# Designing a minibinder around a glyoxalase loop

A phenylalanine in a loop of the target, a bacterial glyoxalase, is ringed by side chains from the starting minibinder. All structures and outcomes here are computed, so any effect on binding is a prediction that may be mistaken.

Target sequence: MGAKALNHVAIVVDDIEKANQFYGRLLRLRQLERPPEVIAGGPGAWYKLGNRQLHIFVGPGARETSIRHFGLVVEGMDTLVERLRAAGFELEDAFSFGEFKRRKFVRDPFGNLIELMSQE

Starting binder: GKPFSEMSQAERVAVVKREEGPPPRAARRRLDHADEISEDKILILMASIIPLLEEALGVSEEEVDRIVAEAGGTPAAQAKALLERVEEILAQ

Structure prediction before any mutation:
């Protein structure tokens, strides 16, 4: 027996209010309550990703960049892109193939790389 | 649609040509002005080119590694070489 499923993805930020603006307001992810023991460990935020979670915490290594990323399936790509661009974020088009007809990359305010994927 | 692993090369090429995205030739020509493009954006472009070659077009990881190694030390040169391979396959 071995790994069975993804449970969550975690990222590092250095400003939780900016993170909430990006992930909550711009990406429209629904924020979840964190358990008390997690809150006691410091500032952060949890967000719903379908039946999984995104965990955001303040820690060392914020603003270090690489091409490591995770992908998010999105609806309404054009509207999302307009909202991100209006907020000052740059998007890079990616080559599309297969099930996901459109792919774009965006960096959050901390350099975390996100791939946005649309089936439409 | 069937998965790419079940497609012939001609079928893969036809699918890739129908998909939206930057034309490979235009992306490669953008890199002729790499001093006007941040290295970060070039690396992000590479992150999409490699899966295009390996997953959609069926190019082996060994061949992709070889292309990157032979192209030299700059991300721009590597991205251009990978895009040349994409263009070559799509032209067949």
């Amino acid at each position: 027996m071995g790994a069975k499923a993804l449970n969550h993805v975690a990222i590092v930020v250095d400003d939780i209010e900016k993170a909430n603006q990006f992930y909550g307001r711009l990406l429209r992810l629904r924020q979840l309550e964190r358990p008390p023991e997690v809150i006691a460990g410091g500032p952060g935020a949890w967000y719903k990703l379908g039946n999984r979670q995104l965990h955001i915490f303040v820690g060392p290594g914020a603003r270090e960049t690489s091409i490591r990323h995770f992908g998010l399936v999105v609806e309404g790509m054009d509207t999302l892109v307009e909202r991100l661009r209006a907020a000052g974020f740059e998007l890079e088009d990616a080559f599309s193939f297969g099930e996901f007809k459109r792919r774009k990359f965006v960096r959050d305010p901390f350099g975390n790389l996100i791939e946005l994927m649309s089936q439409e | 649609g069937k998965p790419f692993s079940e497609m012939s090369q001609a079928e893969r090429v036809a699918v890739v040509k129908r998909e939206e995205g930057p034309p490979p030739r235009a992306a490669r020509r953008r890199l002729d002005h790499a001093d006007e493009i941040s290295e970060d954006k070039i690396l992000i472009l590479m992150a999409s080119i490699i899966p295009l070659l390996e997953e959609a077009l069926g190019v082996s990881e060994e061949e992709v590694d070889r292309i990157v190694a032979e192209a030299g030390g700059t991300p721009a040169a590597q991205a251009k070489a990978l895009l040349e391979r994409v263009e070559e396959i799509l032209a067949q």

That phenylalanine is Phe95. Binder helices 1 and 2 cover its loop, from Glu92 to Phe97, and helix 2 also reaches the target's strand residues Phe105, Arg107 and Leu113. Each step mutates the binder, starting from the best design so far.

## Around target Phe97 and Glu92

Step 1. What happens on changing glutamate 19 to tyrosine (helix 1) and alanine 56 to arginine (helix 2)?

Prediction: The pair scores below the starting design and is dropped. Both original residues lie against target Phe97, and Glu19 also meets Ser96. Larger side chains may crowd this spot, but the mutant's placement is too uncertain to tell.

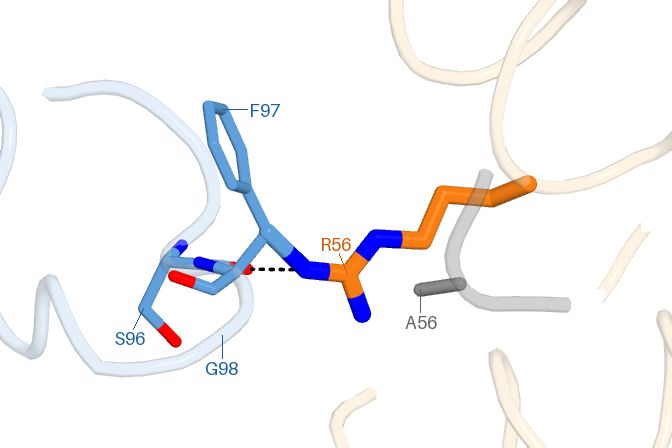
Alanine 56 to arginine near target Ser96, Phe97 and Gly98, with the old side chain gray, the new one orange and target residues blue. Here and below, any dashes link polar atoms that lie close in one sampled model; a bond that most other predictions lack is treated as absent in the text.

Step 2. How do leucine 43 to valine and proline 51 to serine, both in helix 2, fare?

Prediction: They score below the start, which stays. Leu43 only grazes target Ile67, while Pro51 rests on Phe97. Serine offers less nonpolar surface, a possible cost, though no reliable complex emerges.

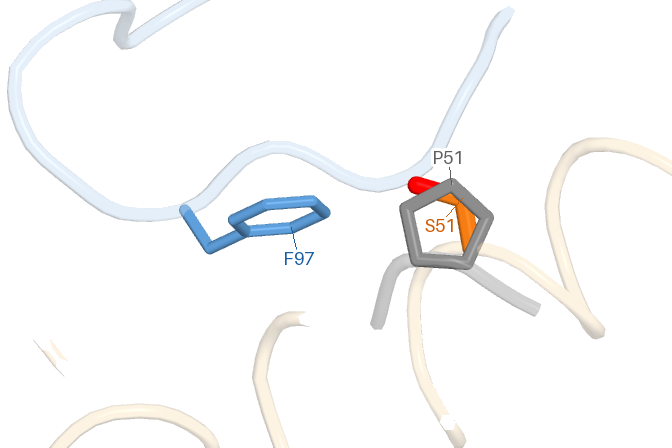
Proline 51 to serine beside target Phe97.

Step 3. What about arginine 30 to lysine in helix 1?

Prediction: It scores about level and is not adopted. Either positive side chain forms a salt bridge with target Glu92, although binder Leu83 slips off Phe95.

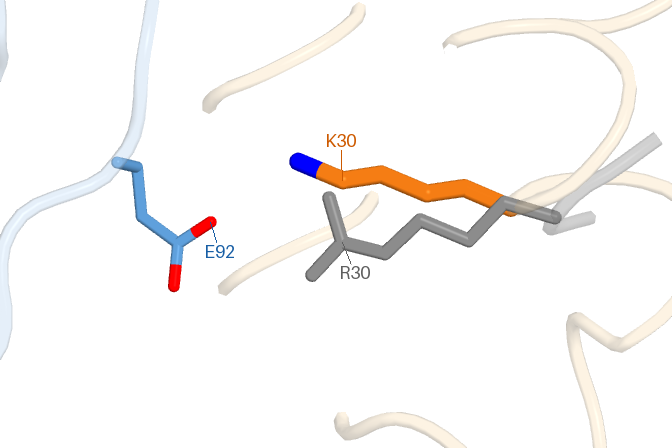
Arginine 30 to lysine beside target Glu92.

## Along the target loop

Step 4. What follows from serine 48 to isoleucine in helix 2?

Prediction: The mutant scores below the start and is discarded. Ser48 nestles against target Ala94 and Phe95 and hydrogen-bonds to the Phe95 backbone. Isoleucine is bulkier and has no hydroxyl, which may explain why no dependable pose is found.

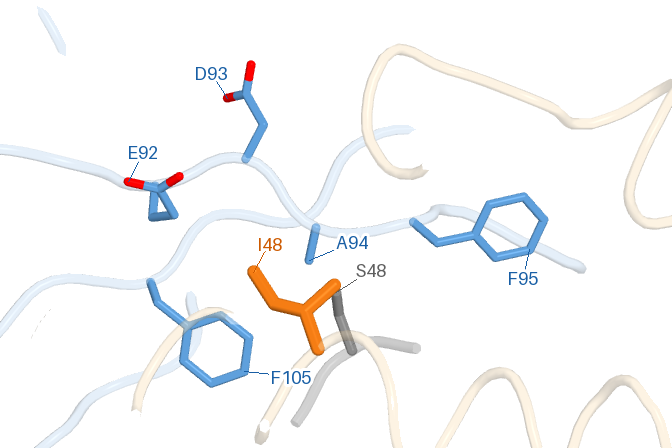
Serine 48 to isoleucine among target Glu92, Asp93, Ala94, Phe95 and Phe105.

Step 5. How do glutamate 20 to glutamine (helix 1) and alanine 47 to leucine (helix 2) compare?

Prediction: Together they score above the start, and both carry forward. Glu20 hydrogen-bonds to target Ser96 through backbone, and Gln20 bonds to that serine's backbone. Ala47 has no lasting contact, whereas Leu47 reaches target Ile67, His69 and Phe105. Covering that largely nonpolar patch plausibly helps, but neither mutation is tested alone.

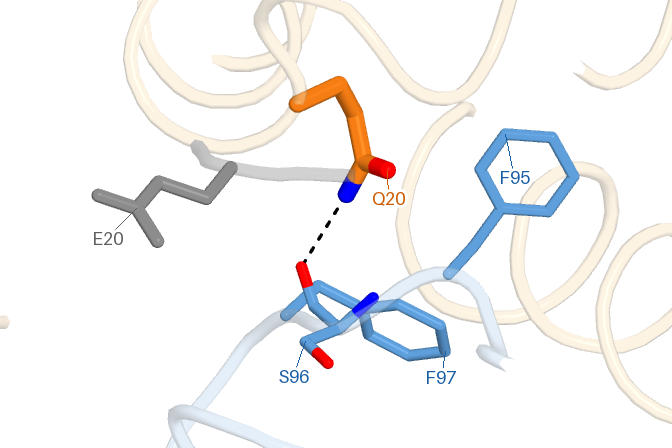
Glutamate 20 to glutamine near target Phe95, Ser96 and Phe97, with the old binder laid onto the new pose.

Step 6. What comes of glutamine 20 to tyrosine with leucine 52 to methionine in helix 2?

Prediction: This scores below the best design so far and is set aside. Tyr20 leans on target Ser96 and Phe97 but gives up the hydrogen bond. Met52 holds only Phe95, where leucine also holds Phe97. Either loss could matter.

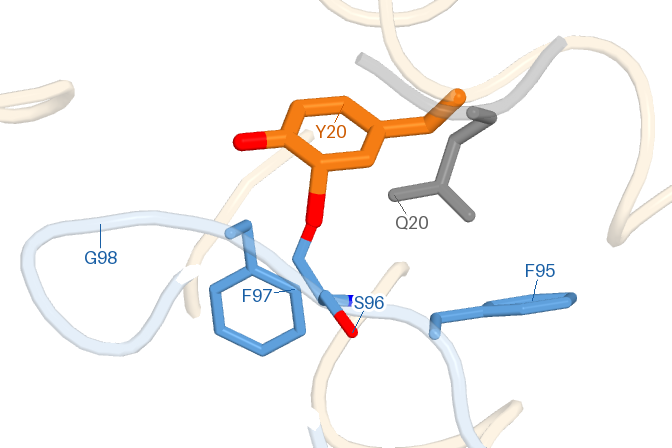
Glutamine 20 to tyrosine near target Phe95, Ser96 and Phe97.

Step 7. What does proline 23 to leucine do in helix 1?

Prediction: It scores above the best design so far and is kept. Proline merely brushes target Phe95, while leucine settles against both Asp93 and Phe95. Its longer reach probably buries more of the aromatic ring.

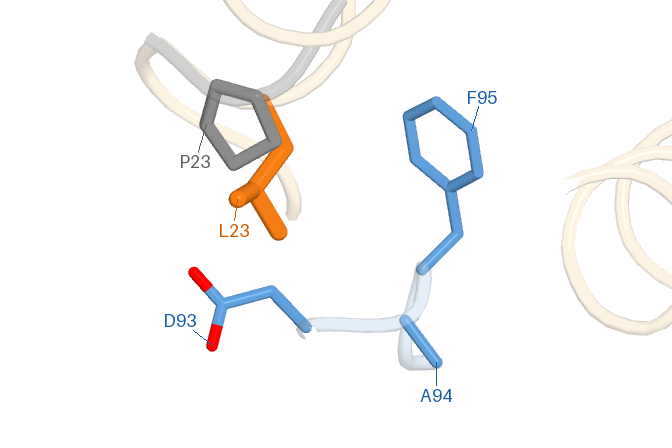
Proline 23 to leucine beside target Asp93, Ala94 and Phe95.

## Between the loop and the strands

Step 8. How do isoleucine 44 to methionine and leucine 45 to isoleucine fare in helix 2?

Prediction: The pair scores below the best design so far and is dropped. Met44 keeps isoleucine's contacts with target Glu92, Phe105 and Leu113 and adds Arg107. Position 45 trades a faint touch on Phe95 for Glu92. Binder Asp40 gains packing against Arg107, while Ala56 leaves Phe97. These mixed changes do not clearly explain the result.

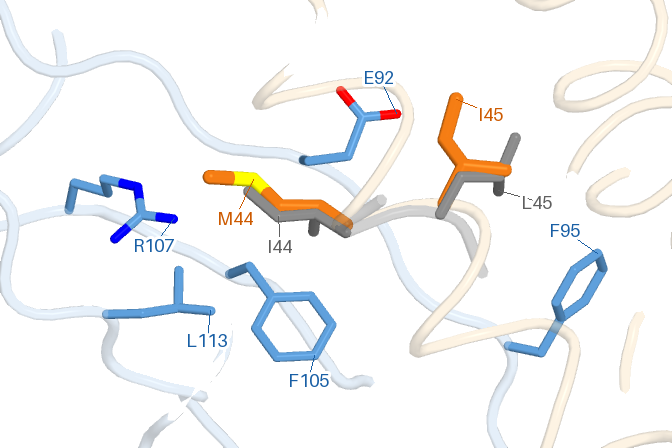
Isoleucine 44 to methionine and leucine 45 to isoleucine near target Glu92, Phe95, Phe105, Arg107 and Leu113.

Step 9. What happens when arginine 30 to lysine accompanies alanine 56 to glycine?

Prediction: The combination scores above the best design so far and replaces it. Lys30 preserves the salt bridge to target Glu92, while Gly56 scarcely meets Phe97, which alanine touches. Lysine's neutral showing in step 3 hints at a role for glycine, but that was an earlier design, and the contacts reveal no cause.

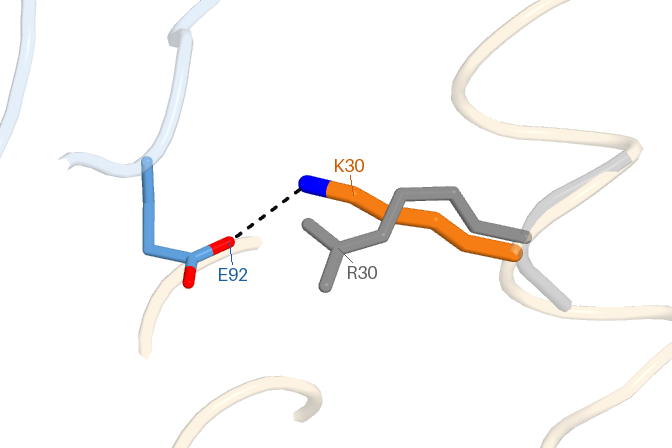
Arginine 30 to lysine next to target Glu92.

Step 10. What about serine 48 to histidine?

Prediction: It scores far below the best design so far and is discarded. His48 still touches target Ala94 and Phe95, but the backbone hydrogen bond disappears. Binder Ala27 also loses Phe95, and Lys41 loses its packing and salt bridge with Glu92. As with isoleucine, a larger side chain seems to fit poorly here.

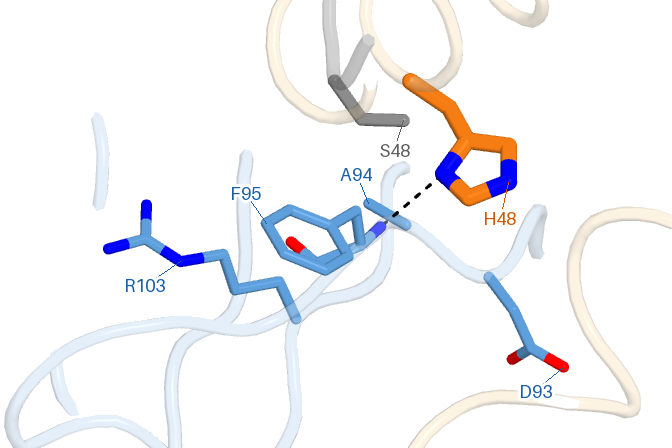
Serine 48 to histidine among target Asp93, Ala94, Phe95 and Arg103.

## The two aromatic rings and their flanks

Step 11. What follows from phenylalanine 4 to alanine, in a binder loop, with valine 16 to phenylalanine?

Prediction: These score below the best design so far, and neither is kept. Ala4 gives up the contact with target Gly98. Phe16 meets Phe95 instead of valine's partner Phe97, and binder Leu52 also loses Phe97. Uncovering this end of the loop may be the cost.

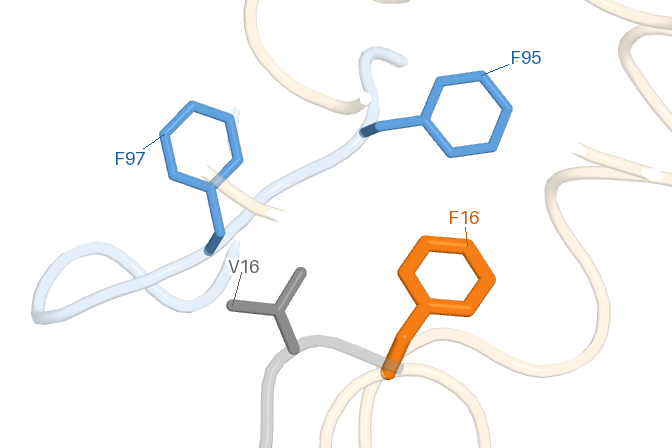
Valine 16 to phenylalanine near target Phe95 and Phe97.

Step 12. How do proline 24 to isoleucine (helix 1), isoleucine 49 to threonine and glutamate 54 to arginine (both helix 2) compare?

Prediction: The trio scores above the best design so far and carries forward. Positions 24 and 49 stay against target Phe95, and position 54 has no stable target contact before or after. Binder Leu45 and Leu83 now meet Phe95, and Gln20 adds packing against Ser96. A snugger enclosure may be responsible, though no single mutation can be credited.

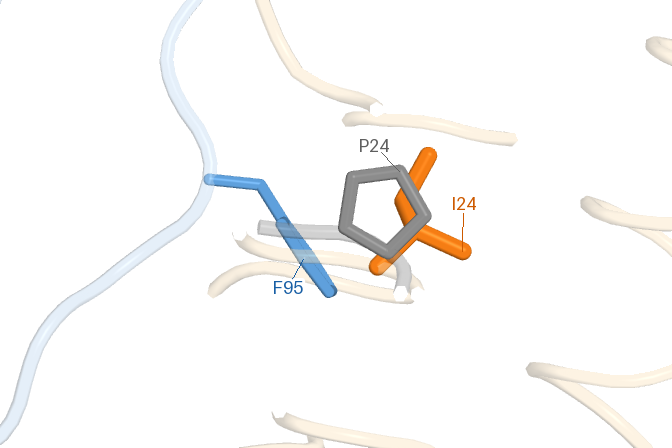
Proline 24 to isoleucine beside target Phe95.

Step 13. What comes of lysine 30 to glutamate with leucine 52 to methionine?

Prediction: The mutant scores below the best design so far and is set aside. Glu30 loses the salt bridge to target Glu92 and brings like charges near each other. Met52 retains both Phe95 and Phe97 this time. Charge reversal is a plausible cause, but methionine also appears in step 6 and may contribute.

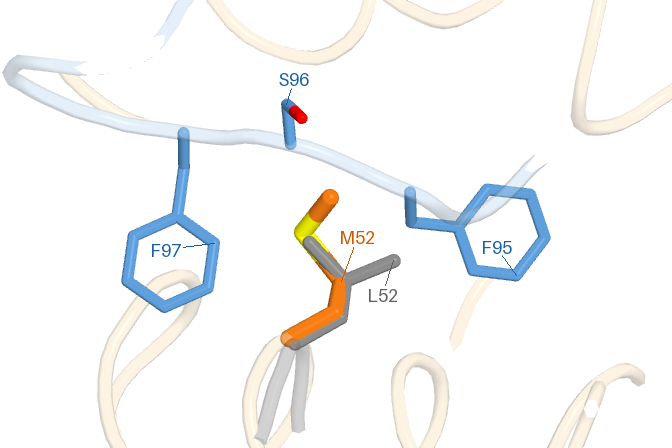
Leucine 52 to methionine near target Phe95, Ser96 and Phe97.

Step 14. What do isoleucine 44 to valine and leucine 52 to proline do?

Prediction: They score far below the best design so far and are dropped. Val44 keeps target Glu92, Phe105 and Leu113, but Pro52 loses Phe97. Binder Lys41 parts from Glu92, and Gln20 loses its packing against Ser96. Proline may distort helix 2, although valine's share is unknown.

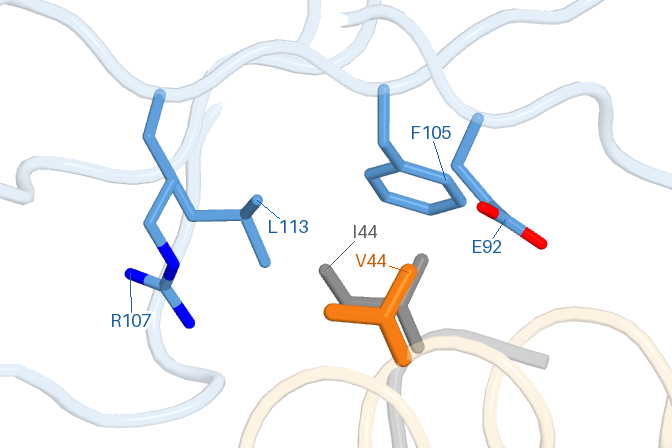
Isoleucine 44 to valine among target Glu92, Phe105, Arg107 and Leu113.

Step 15. How do glutamine 20 to arginine, leucine 52 to tyrosine and glutamate 55 to aspartate (helix 2) fare?

Prediction: This set scores far below the best design so far and is discarded. Arg20 keeps the hydrogen bond to target Ser96 but stops packing against it and Phe95. Tyr52 adds Ser96 to leucine's two aromatic partners, Asp55 stays on Phe97, and binder Leu43 gains Ile67. Crowding by tyrosine is possible, but the contacts hardly explain so large a fall.

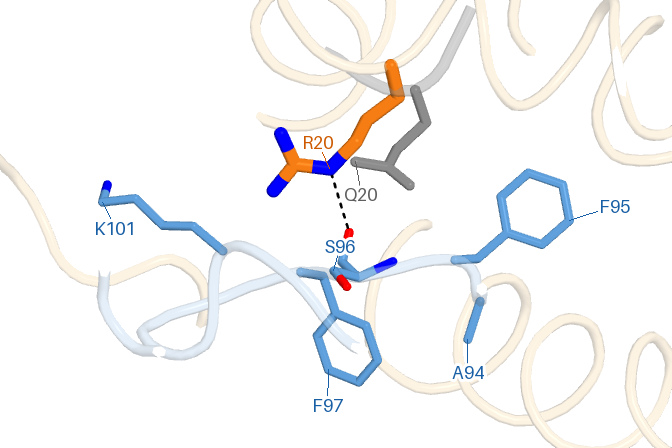
Glutamine 20 to arginine near target Phe95, Ser96, Phe97 and Lys101.

Step 16. What about lysine 17 to alanine in helix 1?

Prediction: It scores on a par with the best design so far and is not adopted. Neither side chain has a persistent target contact. Binder Lys30 loses its salt bridge to target Glu92, suggesting that this bridge is not essential.

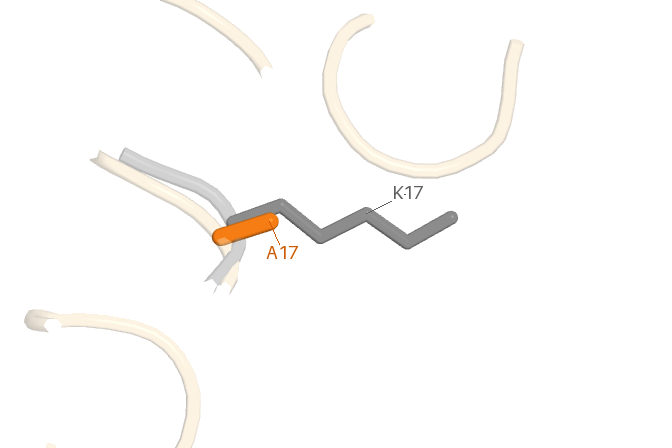
Lysine 17 to alanine, with no target residue close enough to draw.

## What this target wants

The overall best design comes from step 12 and retains the mutations of steps 5, 7 and 9. It scores far above the start, with a confidently predicted interface.

Final binder: GKPFSEMSQAERVAVVKREQGPLIRAARRKLDHADEISEDKILILMLSTIPLLREGLGVSEEEVDRIVAEAGGTPAAQAKALLERVEEILAQ

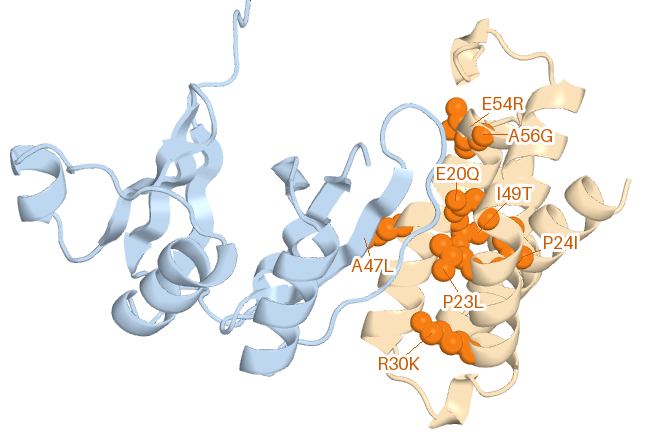
The whole final complex, with the target pale blue, the binder pale orange and side chains that differ from the start as orange spheres.

The predictions favor a close, mostly nonpolar enclosure for target Phe95, formed by binder Leu23, Ile24, Ala27, Leu45, Thr49 and Leu83. Binder Leu52 spans Phe95 and Phe97, with Phe4, Pro51 and Glu55 also covering the latter. Aliphatic side chains at binder positions 44 and 47 suit the patch around target Phe105.

Polar groups anchor this packing. The small binder Ser48 bonds to the backbone of target Phe95, and Gln20 to that of Ser96. Binder Lys41 pairs with target Glu90 and Glu92, Lys30 with Glu92, and Asp40 with Arg107.

The predictions argue most directly against bulk at binder position 48. More tentatively, since these mutations come in combinations, they disfavor replacing Leu52, placing a negative charge at 30, or putting tyrosine or arginine at 20.